Antibody recognition of the mitomycin resistance protein McrB

An arginine in an otherwise acidic loop marked the site on bacterial McrB, with hydrophobic helical surfaces alongside. Mutants of an antibody Fv against this site were each compared with the working design, the best so far. All structures, and every gain, loss or lack of effect described here, were estimated by computation rather than measured.

Target sequence: MRADLIKLPGIGKKMVVMLNEIGVKEIADLKGKDPLKLYEATCEKRAERMDPCVLYTYRCAVYVAETAQDKQQPELRKWWNWKDKAHENERKK

Starting antibody: VH: EVQLVQSGAEVKKPGSSVKVSCKASGGTFSDYKTSWVRQAPGQGLEWMGAIAPLFGYANYAQKFQGRVTITADESTSTAYMELSSLRSEDTAVYYCARKELYKTRLQYWGQGTLVTVSS VL: NFMLTQPHSVSESPGKTVTISCTRSSGSIRTMAVQWYQQRPGSAPTTVIYEDSKRPSGVPDRFSGSIDSSSNSASLTISGLKTEDEADYYCQSVDFNTAAVVFGGGTKLTVL

Modelled complex:
């Protein structure tokens, strides 16, 4: 899967490394995931409170992974629009 | 190591605009966010906003929304802050500060640019 | 949307210890990392503590940082005070919900 994760909005080489560190190796691994739990896992793995933009980008990534390309809303492919918009999976308990 | 050099001091009239530059040497342009922070005489530090040049996205403090524009030019490794509709209370030293894209501390600071707004 | 409150000024004699507090008004102080900056007159701020308690290379170990969850505050402690420590000190955090940088009001440290 060359460049699979790299195709996601706002995900460059450094974020691919961060996702790989928590067991996300391809886009399909994001389906059904809770972006807040992914963010917390990255923070735990790196022993740092990462910038919230990491969470916003993970929210966008899960949305893109779960939504057929022809049904994706253009505004929801902009990771910064997830600043005030929690993903549905974050409410699952 | 990153070094930040800002443009020189400015004297402006009320109602005008100012554009301050912040040129970086060292580091990879896409690895950083650039914040703009101001300090009025005798006062504390006030965050104005930041840009992540990799994404072309700028985030602004609510107080400055609509008056501030933060941009970047990758080819020159330079960030810009433009503040419009200047008032006397905008008299301050304006700092650029850079941090690694996903971290929270402001690791590198420019020398500051004094902007004086007087009639 | 929160504030970081610091004492306006503190003073102490050379060789003694001071502690500067930074209290968060809403939400937990532990939600995001706290940084501390030193600003000498006429100069840009420099980092003395990051990630609550870590020191950058070159910062003396007499500078330390801590978090107290019960008072919802961070503290900067400077032991073995030297006259060169006379400066303004700012705490800084990030608003988790907006990614905005938030500074404390600043504390003037006088070394008498």
């Amino acid at each position: 899967m060359r460049a699979d994760l790299i195709k996601l909005p706002g995900i460059g080489k450094k974020m691919v490394v961060m996702l790989n560190e928590i067991g996300v190796k391809e886009i399909a691994d994001l389906k059904g995931k809770d972006p807040l739990k992914l963010y917390e896992a990255t923070c735990e793995k790196r022993a740092e409170r990462m910038d919230p933009c990491v969470l916003y980008t993970y929210r966008c990534a899960v949305y893109v992974a779960e939504t057929a390309q022809d049904k994706q809303q253009p505004e929801l492919r902009k990771w910064w629009n997830w600043k005030d918009k929690a993903h549905e999976n974050e409410r699952k308990k | 190591e990153v070094q930040l050099v800002q443009s020189g001091a400015e004297v402006k009239k009320p109602g005008s605009s100012v554009k301050v530059s912040c040129k970086a040497s060292g580091g990879t342009f896409s690895d950083y966010k650039t914040s703009w922070v101001r300090q009025a005489p005798g006062q504390g530090l006030e965050w104005m906003g930041a840009i992540a040049p990799l994404f072309g996205y700028a985030n602004y403090a609510q107080k400055f929304q609509g008056r501030v524009t933060i941009t970047a030019d990758e080819s020159t490794s330079t960030a810009y802050m433009e503040l419009s509709s200047l008032r006397s209370e905008d008299t301050a030293v304006y700092y650029c500060a850079r941090k690694e894209l996903y971290k929270t501390r402001l690791q590198y600071w420019g020398q500051g640019t004094l902007v004086t707004v007087s009639s | 949307n929160f504030m970081l409150t610091q004492p306006h000024s503190v003073s102490e004699s050379p060789g003694k210890t001071v502690t500067i507090s930074c209290t968060r008004s809403s939400g937990s102080i532990r939600t995001m990392a706290v940084q501390w900056y030193q600003q000498r007159p006429g100069s840009a701020p420099t980092t003395v503590i990051y990630e609550d308690s870590k020191r950058p290379s070159g910062v003396p170990d007499r500078f330390s940082g801590s978090i107290d969850s019960s008072s919802n505050s961070a503290s900067l402690t400077i032991s073995g005070l030297k006259t060169e420590d006379e400066a303004d000190y700012y705490c800084q955090s990030v608003d988790f919900n907006t990614a905005a940088v938030v500074f404390g009001g600043g504390t003037k440290l006088t070394v008498l």

Numbering runs sequentially along each chain, and residues without a heavy-chain or light-chain label belong to the target. Initially, light-chain Glu51 and Asp52 formed salt bridges with the loop's Arg49, while heavy-chain Lys33 and Lys99 paired with target Asp51.

1. The first mutant changed heavy-chain threonine 104 to glutamate in CDR-H3, where the threonine grazed Arg49, Met50 and Asp51. Predicted affinity decreased sharply, and the starting design was retained. No reliable binding geometry emerged, although repulsion from Asp51 was a plausible cause.

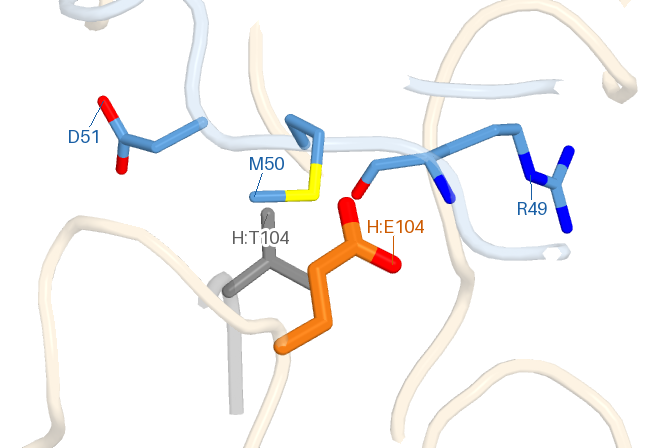
Heavy-chain threonine 104 (gray) to glutamate (orange), with target Arg49, Met50 and Asp51 (blue). Dashes in these pictures mark polar contacts in a single prediction; the text follows the consensus of the predictions, so the two can differ.

2. Beside the same loop residues, this mutant changed heavy-chain threonine 104 to aspartate. The modelled interaction became far weaker, and the change was dropped. The antibody could not be placed with confidence, suggesting that the shorter acid suited the surroundings of Asp51 no better.

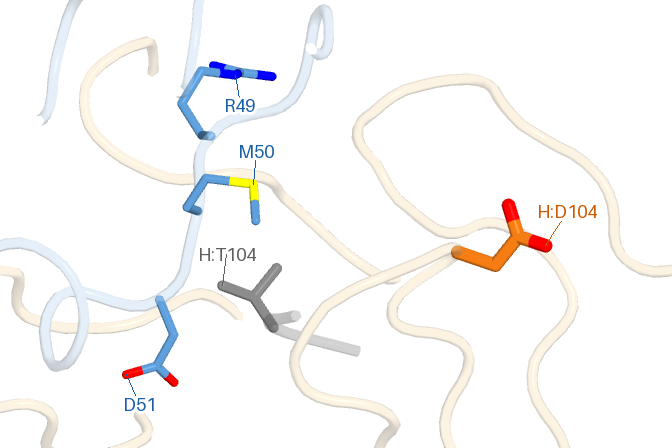
Heavy-chain threonine 104 to aspartate, superimposed on the earlier pose, with target Arg49, Met50 and Asp51.

3. Changing light-chain threonine 31 to glutamine lengthened a CDR-L1 residue that only brushed Arg49. The predicted effect was neutral, so threonine stayed. Glutamine made equally marginal contact, apparently gaining nothing from its reach.

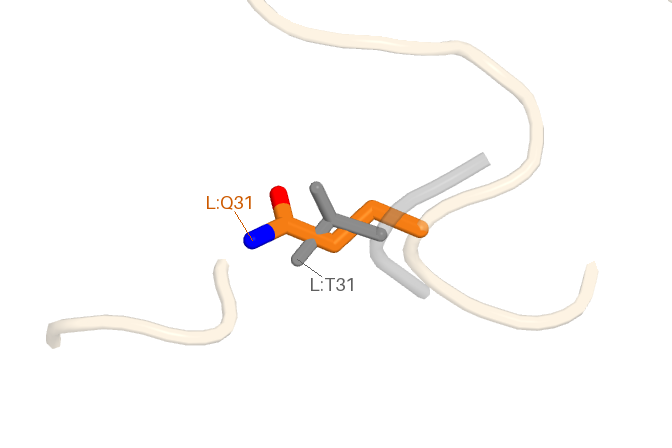
Light-chain threonine 31 to glutamine, with no target residue near enough to show.

4. In CDR-L3, light-chain phenylalanine 96 was changed to tryptophan. The phenylalanine rested against Tyr39 and Leu55 and made a backbone hydrogen bond to Tyr56. The change was predicted to diminish binding greatly and was discarded. No dependable complex was obtained, perhaps because the double ring was too bulky for this patch.

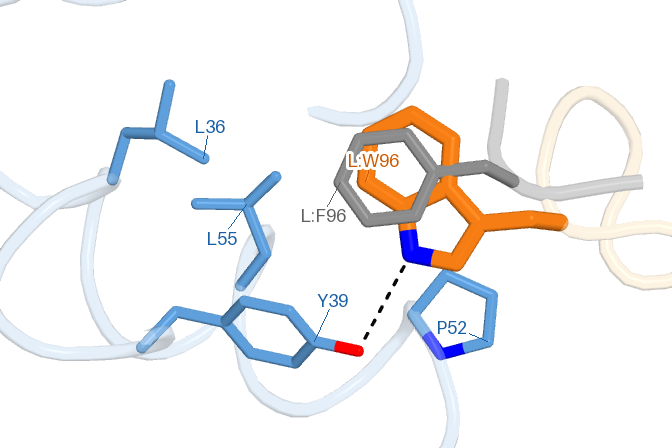
Light-chain phenylalanine 96 to tryptophan, with target Leu36, Tyr39, Pro52 and Leu55.

5. This mutant combined heavy-chain tyrosine 102 to leucine with light-chain threonine 31 to leucine. The CDR-H3 tyrosine lay against Met15, Met18, Cys53 and Val54, its backbone hydrogen-bonded to that of Asp51; the threonine skimmed Arg49. Predicted affinity fell steeply, and neither change was kept. The new contacts were uncertain. Loss of the well-packed ring seemed the likelier cause, though it was not isolated.

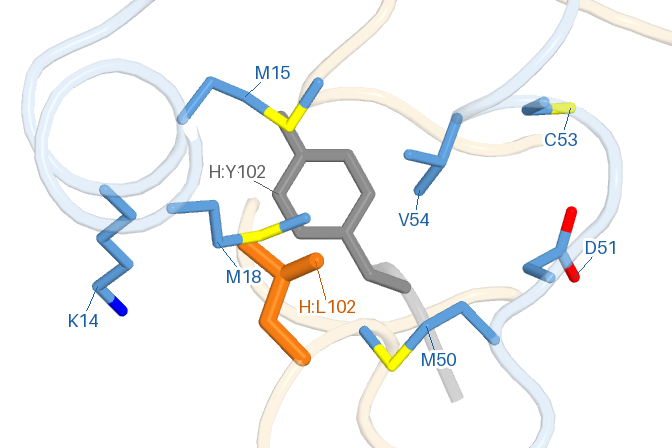
Heavy-chain tyrosine 102 to leucine, with target residues including Met15, Met18, Cys53 and Val54.

6. Heavy-chain tyrosine 102 to phenylalanine, on the methionine patch, was paired with heavy-chain threonine 104 to aspartate, beside the target loop. The modelled interaction weakened, and both were set aside. The phenylalanine touched Lys14, Met15, Met18 and Met50 and made a backbone hydrogen bond to Arg46, while the aspartate found no lasting partner. Other heavy-chain residues gained packing against Cys53 and Asp51, but a Gly10 contact and salt bridges to Asp51 and Glu48 disappeared. The interface appeared to have shifted unfavorably.

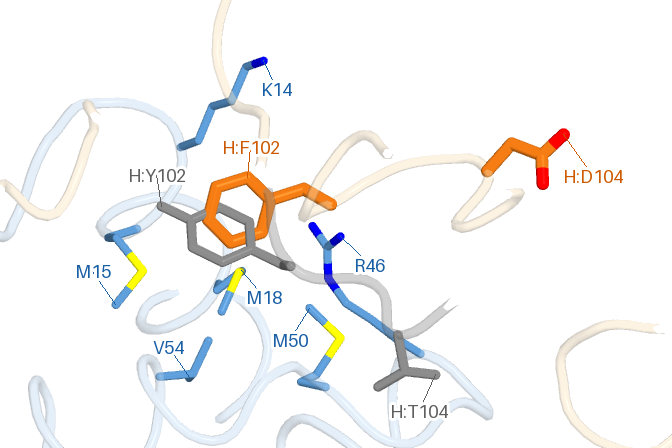
Heavy-chain tyrosine 102 to phenylalanine and threonine 104 to aspartate, with the earlier antibody overlaid on the new pose near target Met15, Met18, Arg46 and Met50.

7. Made alone, heavy-chain tyrosine 102 to phenylalanine removed just the hydroxyl from the ring lying against Met15 and Met18. The predicted effect was strongly negative, so tyrosine remained. No trustworthy pose was found, suggesting that the hydroxyl mattered. The contacts explained neither its role nor why the preceding double mutant suffered less than either single one.

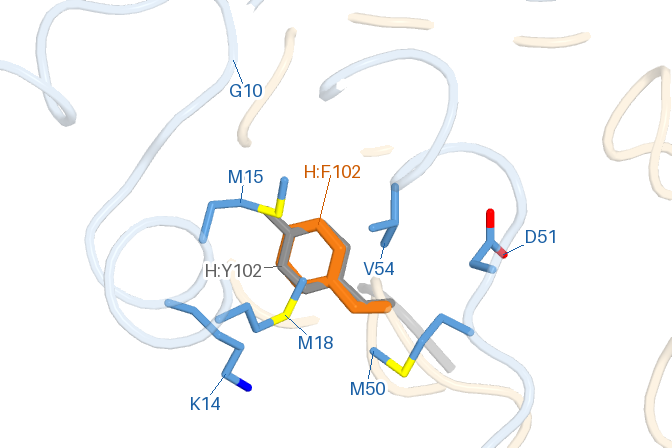
Heavy-chain tyrosine 102 to phenylalanine, with target residues including Lys14, Met15, Met18 and Val54.

8. Heavy-chain alanine 52 to phenylalanine in CDR-H2 accompanied light-chain lysine 54 to arginine in CDR-L2. The alanine had no stable contact, and the lysine scarcely reached Ala47. Predicted affinity increased, and both changes entered the working design. The new ring packed against Cys53 and Trp79, probably filling vacant hydrophobic space, while the arginine hydrogen-bonded to the Ala47 backbone. Either or both could have supplied the gain.

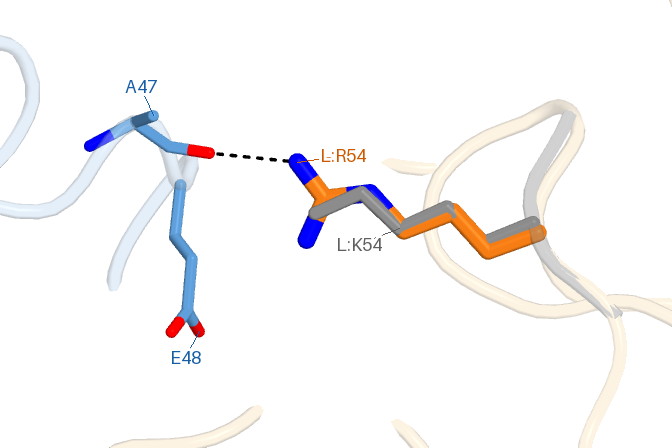
Light-chain lysine 54 to arginine, with target Ala47 and Glu48.

9. Light-chain phenylalanine 96, by now touching Pro52 as well as Tyr39 and Leu55, was changed to isoleucine. This was predicted to boost binding and was carried forward. Isoleucine preserved that packing and the backbone hydrogen bond to Tyr56, although heavy-chain Asp31 and Thr104 lost packing against target Lys14 and Asp51, respectively. A compact, branched side chain may have fitted better, but the contacts alone did not explain the gain.

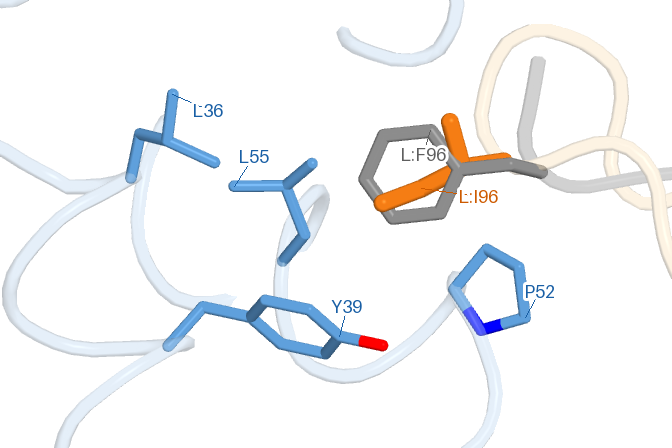
Light-chain phenylalanine 96 to isoleucine, with target Leu36, Tyr39, Pro52 and Leu55.

10. Heavy-chain tyrosine 102 to leucine was combined with light-chain threonine 98 to leucine. The tyrosine covered the methionine patch, and the CDR-L3 threonine made a backbone hydrogen bond to Tyr56. The modelled interaction grew much weaker, and the pair was rejected. No convincing arrangement remained. Blame could not be divided, but the result matched earlier replacements of this tyrosine.

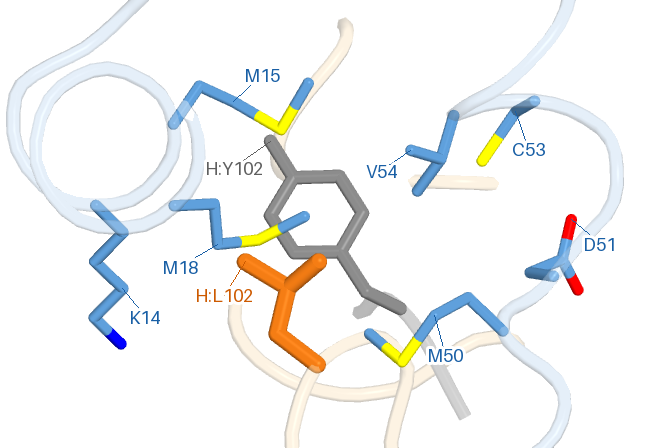
Heavy-chain tyrosine 102 to leucine, with target residues including Met15, Met18, Asp51 and Val54.

11. This mutant changed light-chain isoleucine 96 to tryptophan and light-chain alanine 99 to phenylalanine. The isoleucine contacted Tyr39, Pro52 and Leu55, the alanine sat against Tyr56, and both made backbone hydrogen bonds to Tyr56. Predicted affinity decreased markedly, and neither change was adopted. The pose was unreliable; two large rings may have crowded CDR-L3 away from the target.

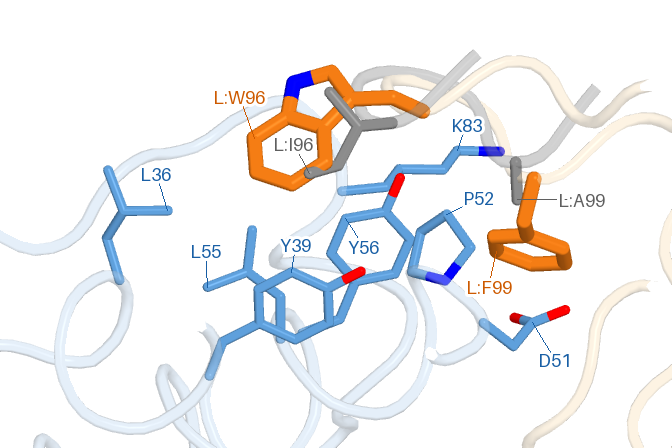
Light-chain isoleucine 96 to tryptophan and alanine 99 to phenylalanine, near target Tyr39, Pro52, Leu55 and Tyr56.

12. Heavy-chain serine 30, a CDR-H1 residue without a consistent target partner, was changed to asparagine. Predicted binding was essentially unaltered, and serine stayed. The amide likewise made no lasting contact, which probably explained the indifference.

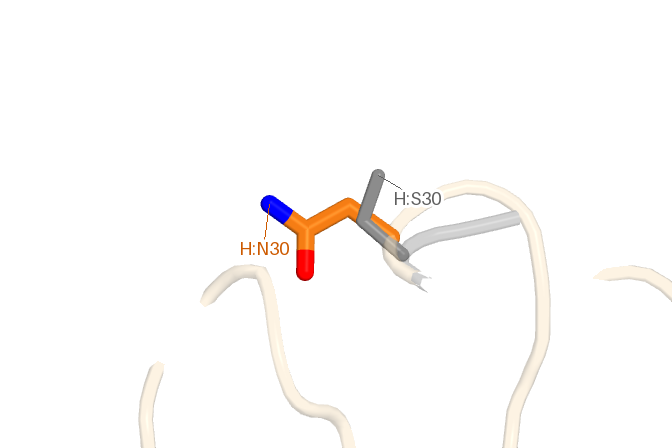
Heavy-chain serine 30 to asparagine, with no target residue nearby.

13. Changing heavy-chain glycine 56 to aspartate added charge at a CDR-H2 position that did not steadily engage the target. The modelled interaction was about as strong as before, and glycine was retained. The carboxylate also went unpartnered, apparently too distant to matter.

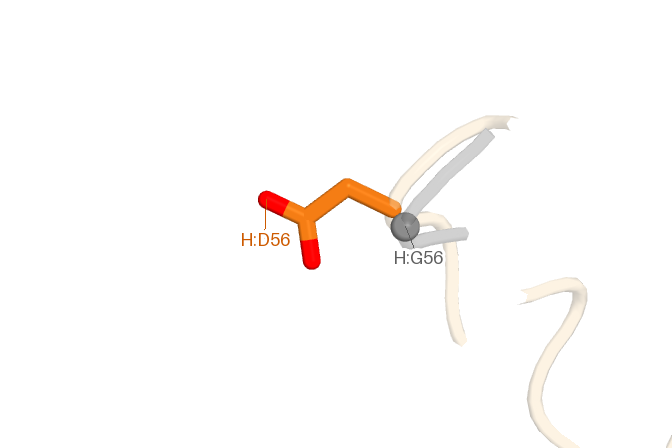
Heavy-chain glycine 56 to aspartate, with no target residue close enough to draw.

14. Heavy-chain lysine 103, which formed a salt bridge from CDR-H3 to Glu48, was changed to arginine. Predicted affinity held roughly level, leaving lysine in place. Arginine made the same bridge, so either positive group seemed sufficient.

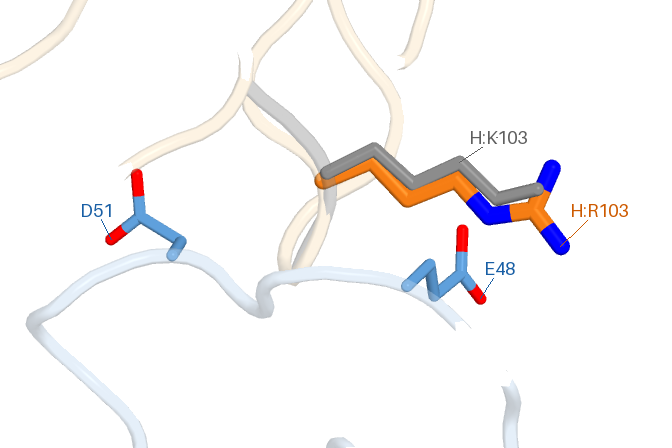
Heavy-chain lysine 103 to arginine, with target Glu48 and Asp51.

15. Light-chain glutamate 51 to asparagine was paired with light-chain isoleucine 96 to tryptophan. The CDR-L2 glutamate lay against the like-charged Glu48 but held Arg49 by a salt bridge and a hydrogen bond to its backbone; the isoleucine occupied the Tyr39 patch. The predicted effect was strongly negative, and both were discarded. Asparagine bonded only to the Ala47 backbone, while tryptophan exchanged Tyr39 for Leu36. Elsewhere, a hydrogen bond to Lys83 and packing against Tyr56 were lost, though heavy-chain Lys103 gained packing against Glu48. Lost Arg49 contacts and added bulk may have outweighed any relief of repulsion.

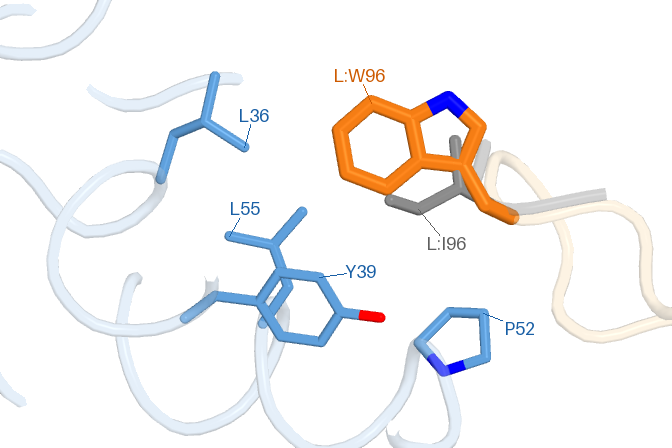
Light-chain isoleucine 96 to tryptophan, with target Leu36, Tyr39, Pro52 and Leu55.

16. Light-chain isoleucine 96 to valine shortened the residue on the Tyr39 patch, while light-chain alanine 99 to tyrosine enlarged the one against Tyr56. Together they were predicted to diminish binding severely and were not kept. The complex could not be modelled reliably. Crowding at Tyr56 was plausible, as was poorer packing by valine.

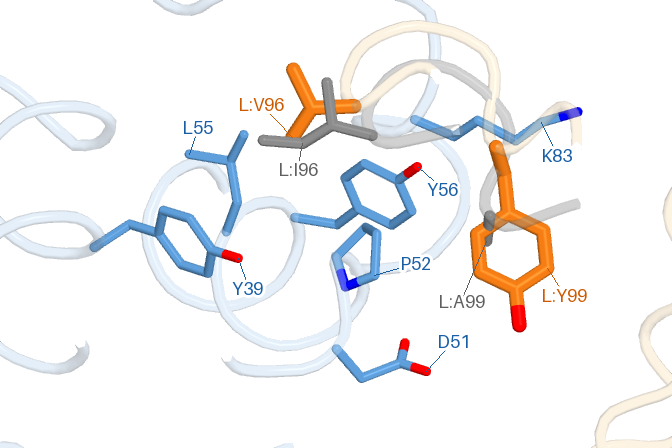
Light-chain isoleucine 96 to valine and alanine 99 to tyrosine, near target Tyr39, Pro52, Leu55 and Tyr56.

17. Heavy-chain lysine 99, a CDR-H3 salt-bridge partner of Asp51, was changed to serine. The modelled interaction became stronger, and serine joined the working design. It made no persistent contact itself, but heavy-chain Thr104 regained packing against Asp51. Because heavy-chain Lys33 already paired with that acid, the second lysine may have cost more in crowding and desolvation than it returned.

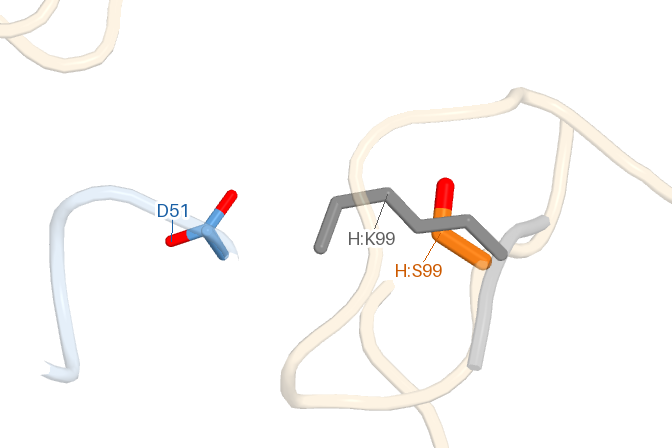
Heavy-chain lysine 99 to serine, with target Asp51.

18. Heavy-chain leucine 101, which lightly brushed Asp51 and Cys53 from CDR-H3, was changed to methionine. The predicted effect was neutral, and leucine remained. Methionine made the same glancing contacts, its flexibility apparently offering no advantage.

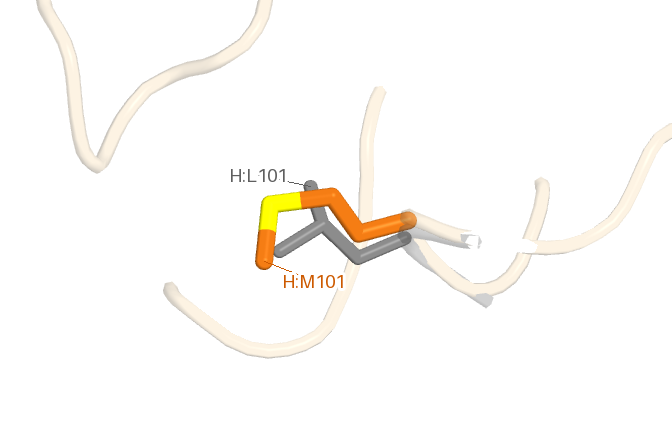
Heavy-chain leucine 101 to methionine, with no target residue near enough to show.

The best design was mutant 17, carrying heavy-chain Phe52 and Ser99 with light-chain Arg54 and Ile96. Its interface was modelled with confidence, and its predicted binding was far stronger than that of the start.

Final antibody: VH: EVQLVQSGAEVKKPGSSVKVSCKASGGTFSDYKTSWVRQAPGQGLEWMGAIFPLFGYANYAQKFQGRVTITADESTSTAYMELSSLRSEDTAVYYCARSELYKTRLQYWGQGTLVTVSS VL: NFMLTQPHSVSESPGKTVTISCTRSSGSIRTMAVQWYQQRPGSAPTTVIYEDSRRPSGVPDRFSGSIDSSSNSASLTISGLKTEDEADYYCQSVDINTAAVVFGGGTKLTVL

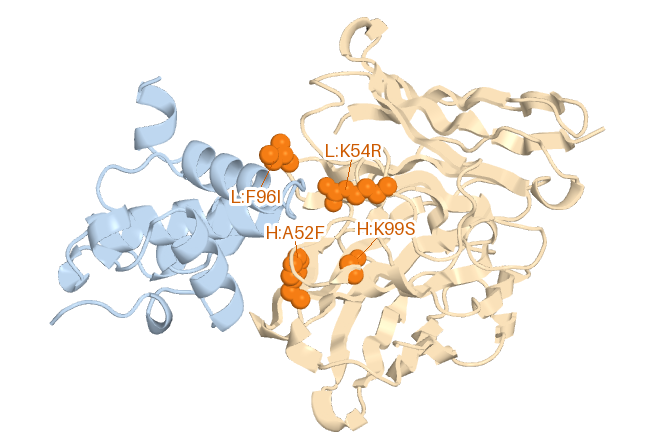
The final complex, with the target pale blue, the antibody pale orange and side chains differing from the start as orange spheres.

Around the target loop, the predictions favored complementary charges: light-chain Glu51 and Asp52 for target Arg49, lysine or arginine at heavy-chain 103 for Glu48, and heavy-chain Lys33 for Asp51, with serine preferred to a second lysine at heavy-chain 99. On the helices, they favored tyrosine specifically at heavy-chain 102 against the methionines, and medium-sized, branched isoleucine at light-chain 96 against Tyr39, Pro52 and Leu55. Aromatic rings at heavy-chain 52, 55 and 57 covered Trp79, the first favored jointly with an arginine at light-chain 54 that reached the Ala47 backbone.

The predictions argued against acids at heavy-chain 104, leucine or phenylalanine at heavy-chain 102, and tryptophan at light-chain 96. Large rings at light-chain 99 and removal of the acid at light-chain 51 were also suspect, though tested only alongside other changes.